The target is an archaeal glycine cleavage system protein H, a small protein that carries reaction intermediates on a lipoyl arm. The binder is a nanobody of 118 residues.

Target sequence: MDEDIMEFQIAHNRKYSKEHVWYQEKDDRLHIGISDFLAEDLGEILRVILRQAENEIDEEENMFSIWTSDEKLTFPCPFSGMIEEVNGEVEINPELVNESPYDLGWIMIITPHELDMENLLDADEYVEYLAEL

Starting nanobody: QVQLQESGGGLVQAGGSLRLSCAASGTDISSNPMGWYRQAPGKERELVAGIFTDGGTLYADSVKSRFTISRDNAKNTVYLQMNSLKPEDTAVYYCAAEDLDRPGEDYWGQGTQVTVSS

Folding the sequences together gives this model.
Amino acid sequence: MDEDIMEFQIAHNRKYSKEHVWYQEKDDRLHIGISDFLAEDLGEILRVILRQAENEIDEEENMFSIWTSDEKLTFPCPFSGMIEEVNGEVEINPELVNESPYDLGWIMIITPHELDMENLLDADEYVEYLAEL
Amino acid sequence: QVQLQESGGGLVQAGGSLRLSCAASGTDISSNPMGWYRQAPGKERELVAGIFTDGGTLYADSVKSRFTISRDNAKNTVYLQMNSLKPEDTAVYYCAAEDLDRPGEDYWGQGTQVTVSS
Repeated sequence: MDEDIMEFQIAHNRKYSKEHVWYQEKDDRLHIGISDFLAEDLGEILRVILRQAENEIDEEENMFSIWTSDEKLTFPCPFSGMIEEVNGEVEINPELVNESPYDLGWIMIITPHELDMENLLDADEYVEYLAEL
Repeated sequence: QVQLQESGGGLVQAGGSLRLSCAASGTDISSNPMGWYRQAPGKERELVAGIFTDGGTLYADSVKSRFTISRDNAKNTVYLQMNSLKPEDTAVYYCAAEDLDRPGEDYWGQGTQVTVSS
């Protein structure tokens, strides 16, 4: 959401990968989406293709794909676990990812078999990473 | 075992038309997002067009209005109609099917060459 030049927002209650995926731990589960930086960089998101809930996912298997008019991006999972929920509203209205990447635009919820977030960046580290791009 | 076979490529003069076909076996194309991609020498592979399970389509800006993706579920075949071809369209064209159980996991054809002479 922006009028002229919109600066992207950073949520401070979650961690980020260098691939711009955010992970928010709640009750032994990870809520997952993409950062506002990536959503703004992609422009209009036309489709989000989700793996179905109640399926196991192994490390490096793709969690979801995002289609724009210019490209398709894939997002491998950095751990193994169980996909608990997927956001069906994002399949119907992919613009939610553009408009509300940290709230309504969440993509899925996974229970990791072993939680390890050491390779993820907190919000301040993610901001520093973005400045080096 | 999913297999995709492209055909219909060839040499054509600028302004001409070609129709590419992608025959699929081992899966129903109505159940998979399908895409056409192309790769010119020395460049990265790029998305050209997509067709989704609900019948919706998308196109890269460089081909919009000139190319049309479609499918024939009875023949299990996806098509790319390419009109008003330009030398810049010269590339190997690939068909791909996305595995809905593993989004982003694609099955690829071997490609068909399209060469547009000026």

The site spans strands bearing the target's L46, R47, I49, L50, F64, S65, W67 and K72, and loops bearing R51, E61, N62, S69, D70 and E71. Numbering is sequential along each chain and follows no antibody scheme. Every structure here, and every gain, loss or lack of change, is estimated by computation, not measured.

Each round applies substitutions to the reference, the best design so far, which is initially the starting nanobody. Substituted residues always belong to the binder, and the residues they contact belong to the target.

What do F52I, Y59F and G104M do together? In CDR2, F52 rests against R47, I49 and W67, and Y59 grazes S69; in CDR3, G104 lies lightly against N62, S65, K72 and T74. Predicted affinity is far lower, and no reliable pose emerges. Losing the aromatic ring at 52 or crowding the space at 104 could each be responsible.

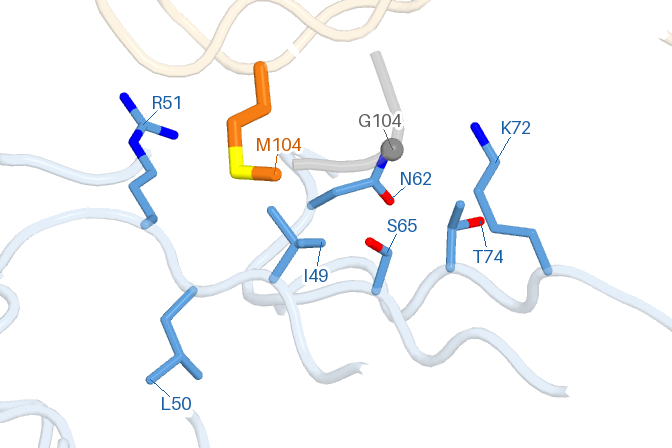
G104M, overlaid on the reference pose near I49, N62, S65, K72 and T74, with the old side chain gray, the new one orange and target residues blue. Only one of the repeated predictions is pictured each time, with dashes for its possible hydrogen bonds; the description keeps to bonds found in a majority of the models.

How does G56S fare, at a CDR2 glycine that only brushes R47? It ranks worse. The serine holds no lasting contact with the target, so the cost may lie in the shape of the loop.

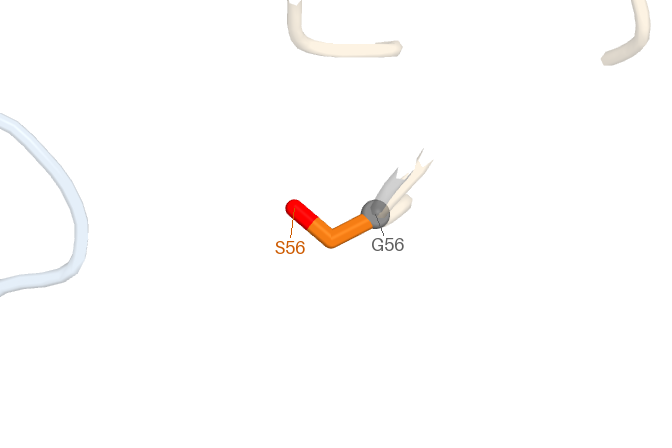
G56S, with the old binder overlaid on the new pose and no target residue near enough to draw.

What happens when Y59E replaces the tyrosine that grazes S69 with an acid? Predicted affinity is about the same. The glutamate has no stable partner, which suggests that the ring contributes little to the interface.

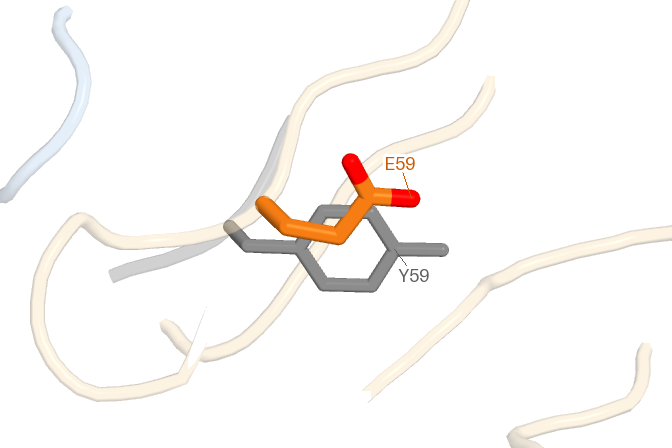
Y59E, with no target residue near enough to draw.

What about D54W with R102A? D54 in CDR2 forms a salt bridge with R47, while R102 in CDR3 forms one with E61 and sits near the like-charged R51. The pair is predicted to impair binding severely, and the model cannot place the binder with confidence. Neither new side chain can make a salt bridge, but the two losses cannot be weighed separately.

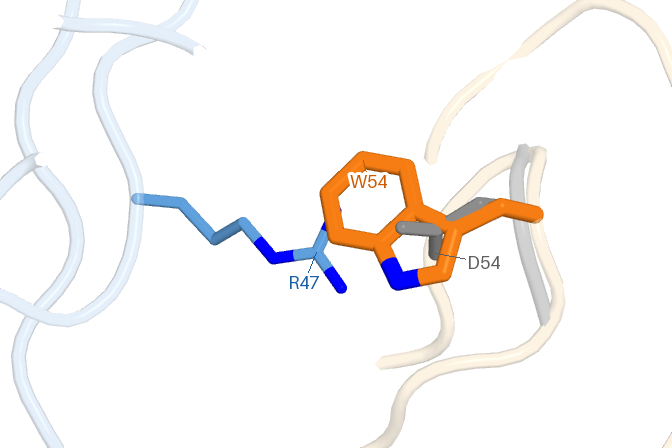
D54W beside R47, overlaid on the reference pose.

How do L58F, D101Y and D106N change things? L58 in CDR2 lies against L46 and W67; in CDR3, D101 has a backbone hydrogen bond to R51 and D106 a salt bridge with K72. The variant is far inferior by the score, with no dependable pose. Neutralizing K72's partner is one plausible cause, and the bulk of the new rings is another.

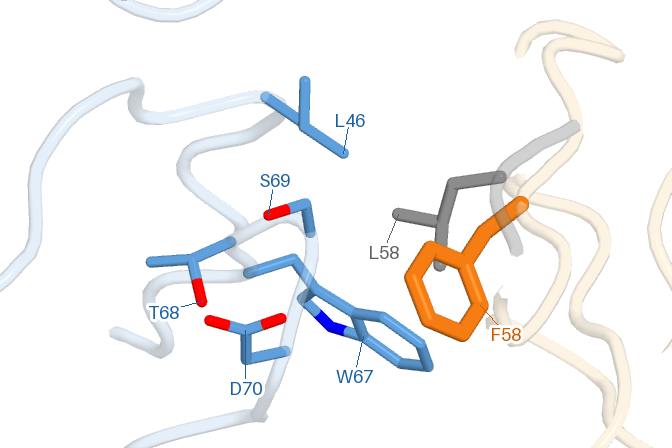
L58F with L46, W67, T68, S69 and D70.

What comes of F52Y and D101E, which alter the ring against R47, I49 and W67 and the residue hydrogen-bonded to R51? Predicted affinity is lower. The tyrosine keeps R47 and W67 but loses I49, and E101 only skims R51. Even these conservative substitutions seem to loosen the fit, though either could be the main cause.

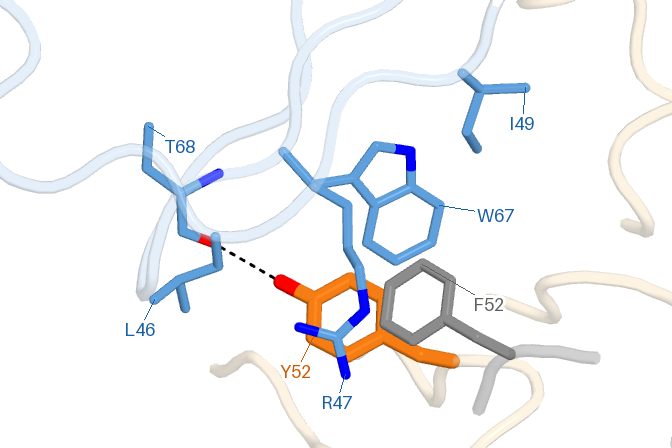
F52Y with L46, R47, I49, W67 and T68.

What if P33D, G104K and D106W arrive together? P33 in CDR1 leans on I49, G104 skirts N62, S65, K72 and T74, and D106 pairs with K72. The design ranks far worse and has no trustworthy pose. The likely trouble is charge: an acid comes beside the hydrophobic I49, and K72 loses its partner while gaining a lysine neighbor.

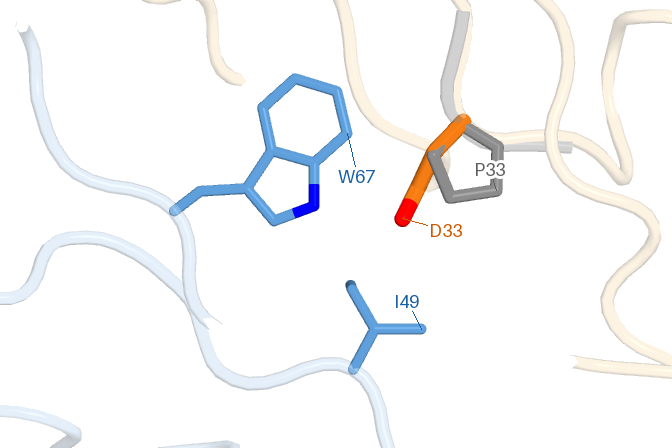
P33D near I49 and W67, overlaid on the reference pose.

How does the combination of F52Y, D54E and P103R perform? F52 covers R47, I49 and W67, and D54 pairs with R47. P103 in CDR3 nestles against I49, L50, R51 and F64, with a backbone hydrogen bond to N62. The set is predicted to diminish binding greatly, leaving the pose uncertain. A long, positive arginine probably suits the proline's largely hydrophobic niche poorly, although it is not tested alone.

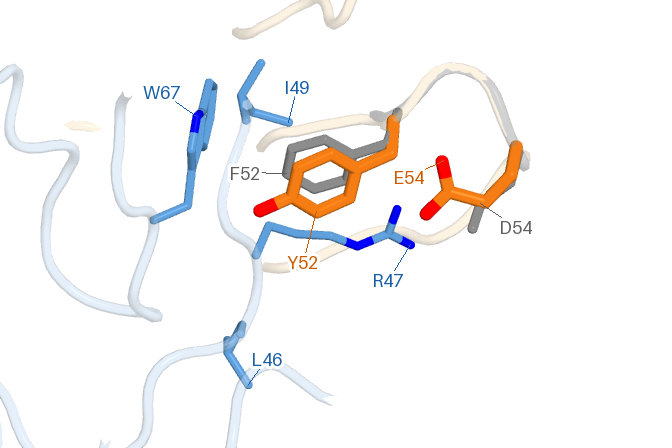
F52Y and D54E near L46, R47, I49 and W67, overlaid on the reference pose.

And G50L with P103A and G104V? G50 in CDR2 just reaches W67, P103 fills its niche by I49, L50, R51 and F64, and G104 passes close to N62, S65, K72 and T74. Predicted affinity is much lower, and no convincing complex forms. Alanine offers less surface than proline, while branched side chains may not fit where the glycines sit.

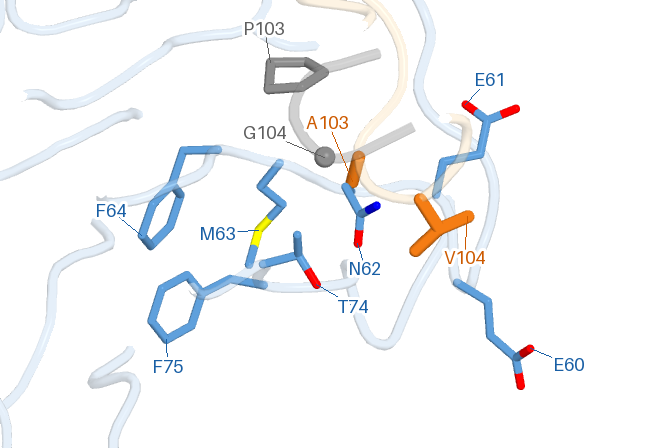
P103A and G104V near E61, N62, F64 and T74, overlaid on the reference pose.

What does R102E do, reversing the charge that pairs with E61 and lies near R51? The ranking hardly moves. The glutamate now faces a like charge in E61, yet it packs against E61 and N62 and hydrogen-bonds to the backbone of N62. The original salt bridge appears dispensable, perhaps because repulsion from R51 offsets it.

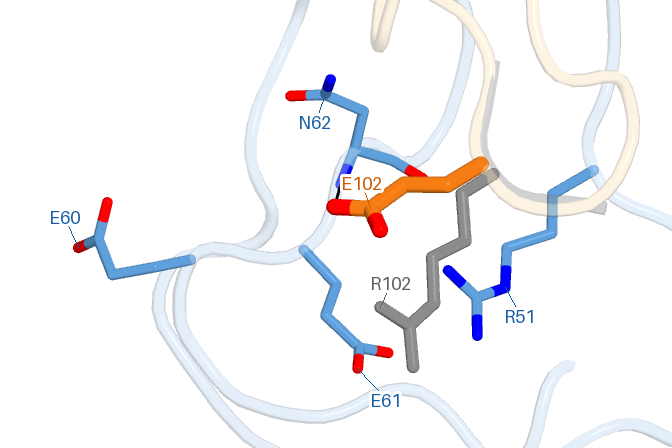
R102E with R51, E60, E61 and N62.

How does G56N compare with the glycine that brushes R47? It is inferior by the score. The asparagine touches R47 just as faintly, so the contacts do not explain the decline.

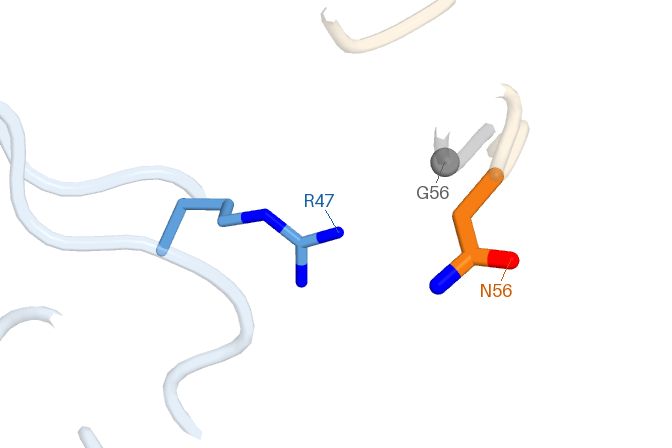
G56N beside R47.

What follows from E105R and D106G in CDR3, where E105 grazes N62 and D106 pairs with K72? They are predicted to impair binding sharply, and the pose is unresolved. Two acids give way to a net positive charge near the target's lysine, which probably disfavors it. Every variant lacking D106 fares badly, but each has other substitutions too.

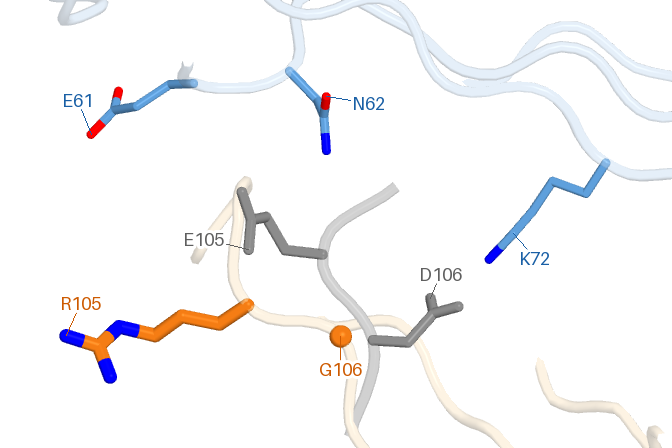
D106G and E105R near E61, N62 and K72, overlaid on the reference pose.

How do G50K, F52L and R102K fare? G50 is at the edge of W67, F52 lies on R47, I49 and W67, and R102 bridges to E61 near R51. The trio ranks far worse, with no reliable placement. Since position 102 tolerates even a charge reversal, suspicion falls on the lysine at 50 and the missing ring at 52.

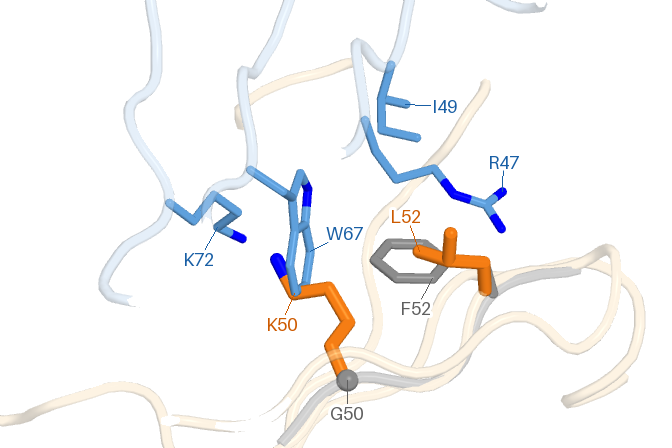
F52L and G50K near R47, I49, W67 and K72, overlaid on the reference pose.

What is the effect of F52N, E98F and L100W? F52 contacts R47, I49 and W67. In CDR3, E98 lies against I49 and hydrogen-bonds to S65 and W67, while L100 skims I49, L50 and R51. Predicted affinity is far lower, and the binder finds no settled position. A polar residue replaces a packing ring and a ring replaces a hydrogen-bond acceptor, so both positions probably mismatch the surface opposite.

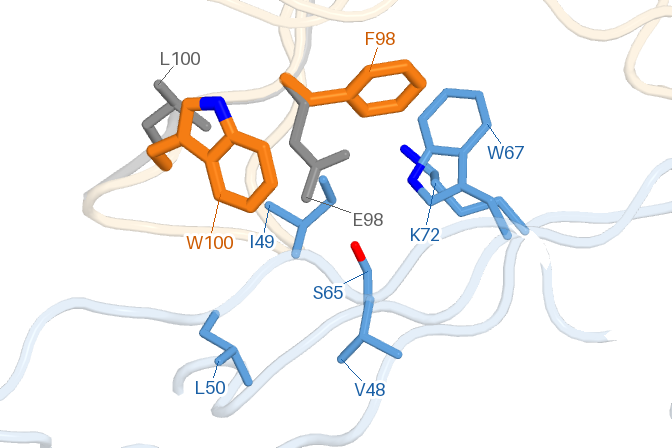
L100W and E98F near I49, L50, S65, W67 and K72, overlaid on the reference pose.

What about L58I with Y59L, where L58 rests on L46 and W67 and Y59 grazes S69? The pair is predicted to improve binding, and this design becomes the reference. I58 and L59 touch the same residues as their predecessors, so the contacts give no clear reason. A subtly better fit of CDR2 is possible, but neither substitution can claim the credit.

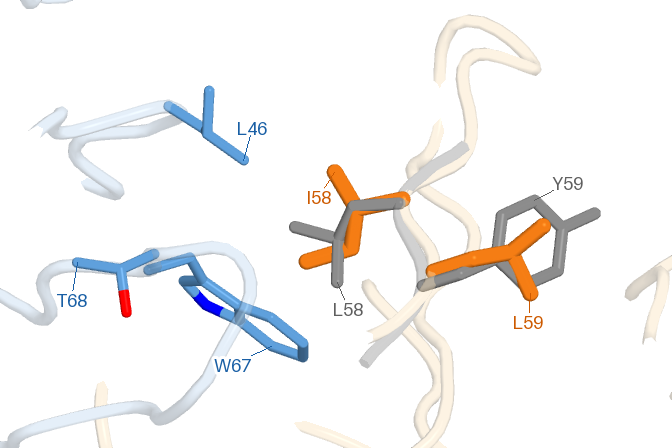
L58I and Y59L with L46, W67 and T68.

What do R102Y and E105D bring? In the current reference, R102 pairs with E61 near R51, and E105 hydrogen-bonds to N62. The variant is about level by the score and is not kept. Y102 packs against R51 and E61, D105 retains the bond to N62, and P103 recovers a backbone hydrogen bond to N62 that this reference lacks. Packing seems able to stand in for the salt bridge at 102.

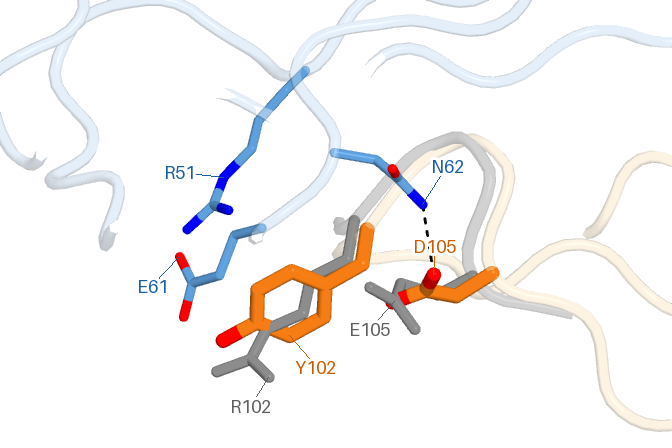
R102Y and E105D with R51, E61 and N62.

What happens with L100N, at a leucine that only skims I49 and L50? Predicted affinity is higher, and the substitution joins I58 and L59 in the reference. The asparagine makes no persistent target contact, but P103 regains its backbone hydrogen bond to N62. That bond also returns in the previous round without a gain, so the benefit may instead come from making a little-used hydrophobic position polar.

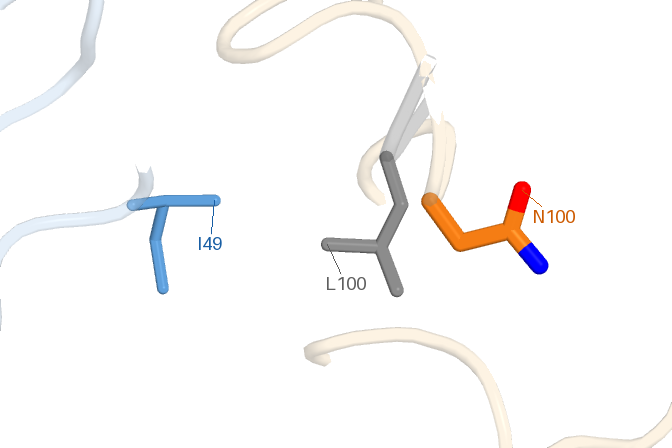
L100N beside I49.

How do G56K, I58P and E105D work out? In this reference, G56 brushes R47, I58 lies on L46 and W67, and E105 only grazes N62. Together they are predicted to boost binding, and all are kept. P58 packs against L46 and S69, D105 hydrogen-bonds to N62, and K56 sits near the like-charged R47. Elsewhere in the binder, P33 gains W67, F52 gains L46, and framework residue A60 forms a backbone-to-backbone hydrogen bond with S69. The proline may reseat CDR2 enough to outweigh the lysine's repulsion, but no variant isolates it.

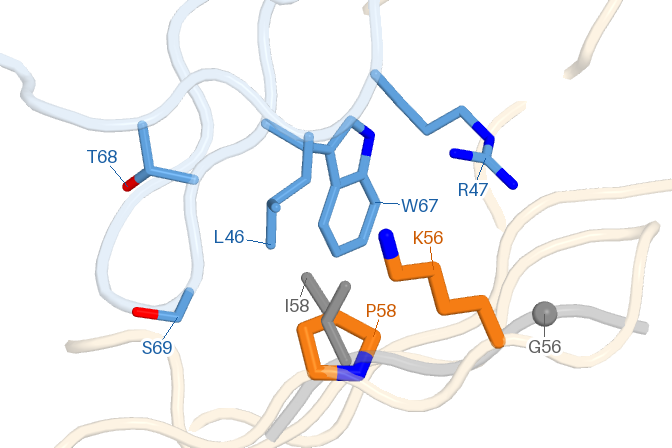
I58P and G56K with L46, R47, W67, T68 and S69.

That design is the best overall. It carries G56K, L58P, Y59L, L100N and E105D relative to the start, ranks far better, and has a confidently predicted interface.

Final nanobody: QVQLQESGGGLVQAGGSLRLSCAASGTDISSNPMGWYRQAPGKERELVAGIFTDGKTPLADSVKSRFTISRDNAKNTVYLQMNSLKPEDTAVYYCAAEDNDRPGDDYWGQGTQVTVSS

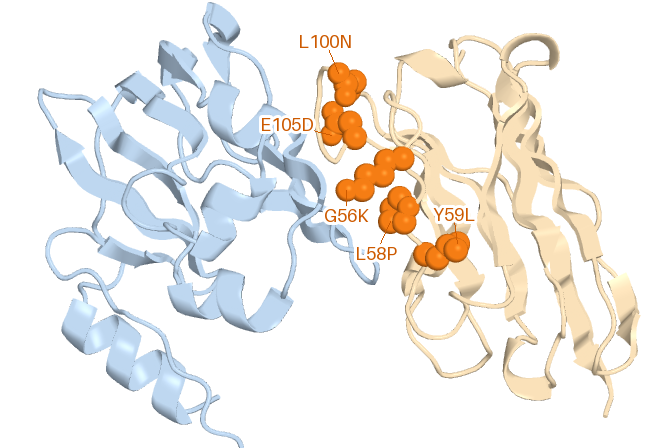
The whole final complex, with the target pale blue, the binder pale orange and side chains that differ from the start as orange spheres.

So what does this target want from a binder? The predictions favor close nonpolar packing over its L46, I49 and W67, supplied by the binder's P33, L47, F52 and P58, with P103 tucked against I49, L50, R51 and F64. They also favor acids facing the target's basic residues: D54 for R47, and D106 and E98 for K72, with E98 also hydrogen-bonding to S65 and W67. Hydrogen bonds from the binder's P103 and D105 to N62, and from its A60 and D61 to S69 and D70, secure the edges.

There is latitude at binder positions 59 and 102, and position 100 ranks better with asparagine than with leucine. The predictions argue against serine or asparagine at 56. They also discourage replacing F52 or P103, adding bulk at G50 or G104, and removing the acids, although those warnings rest on combined substitutions whose individual effects remain unknown.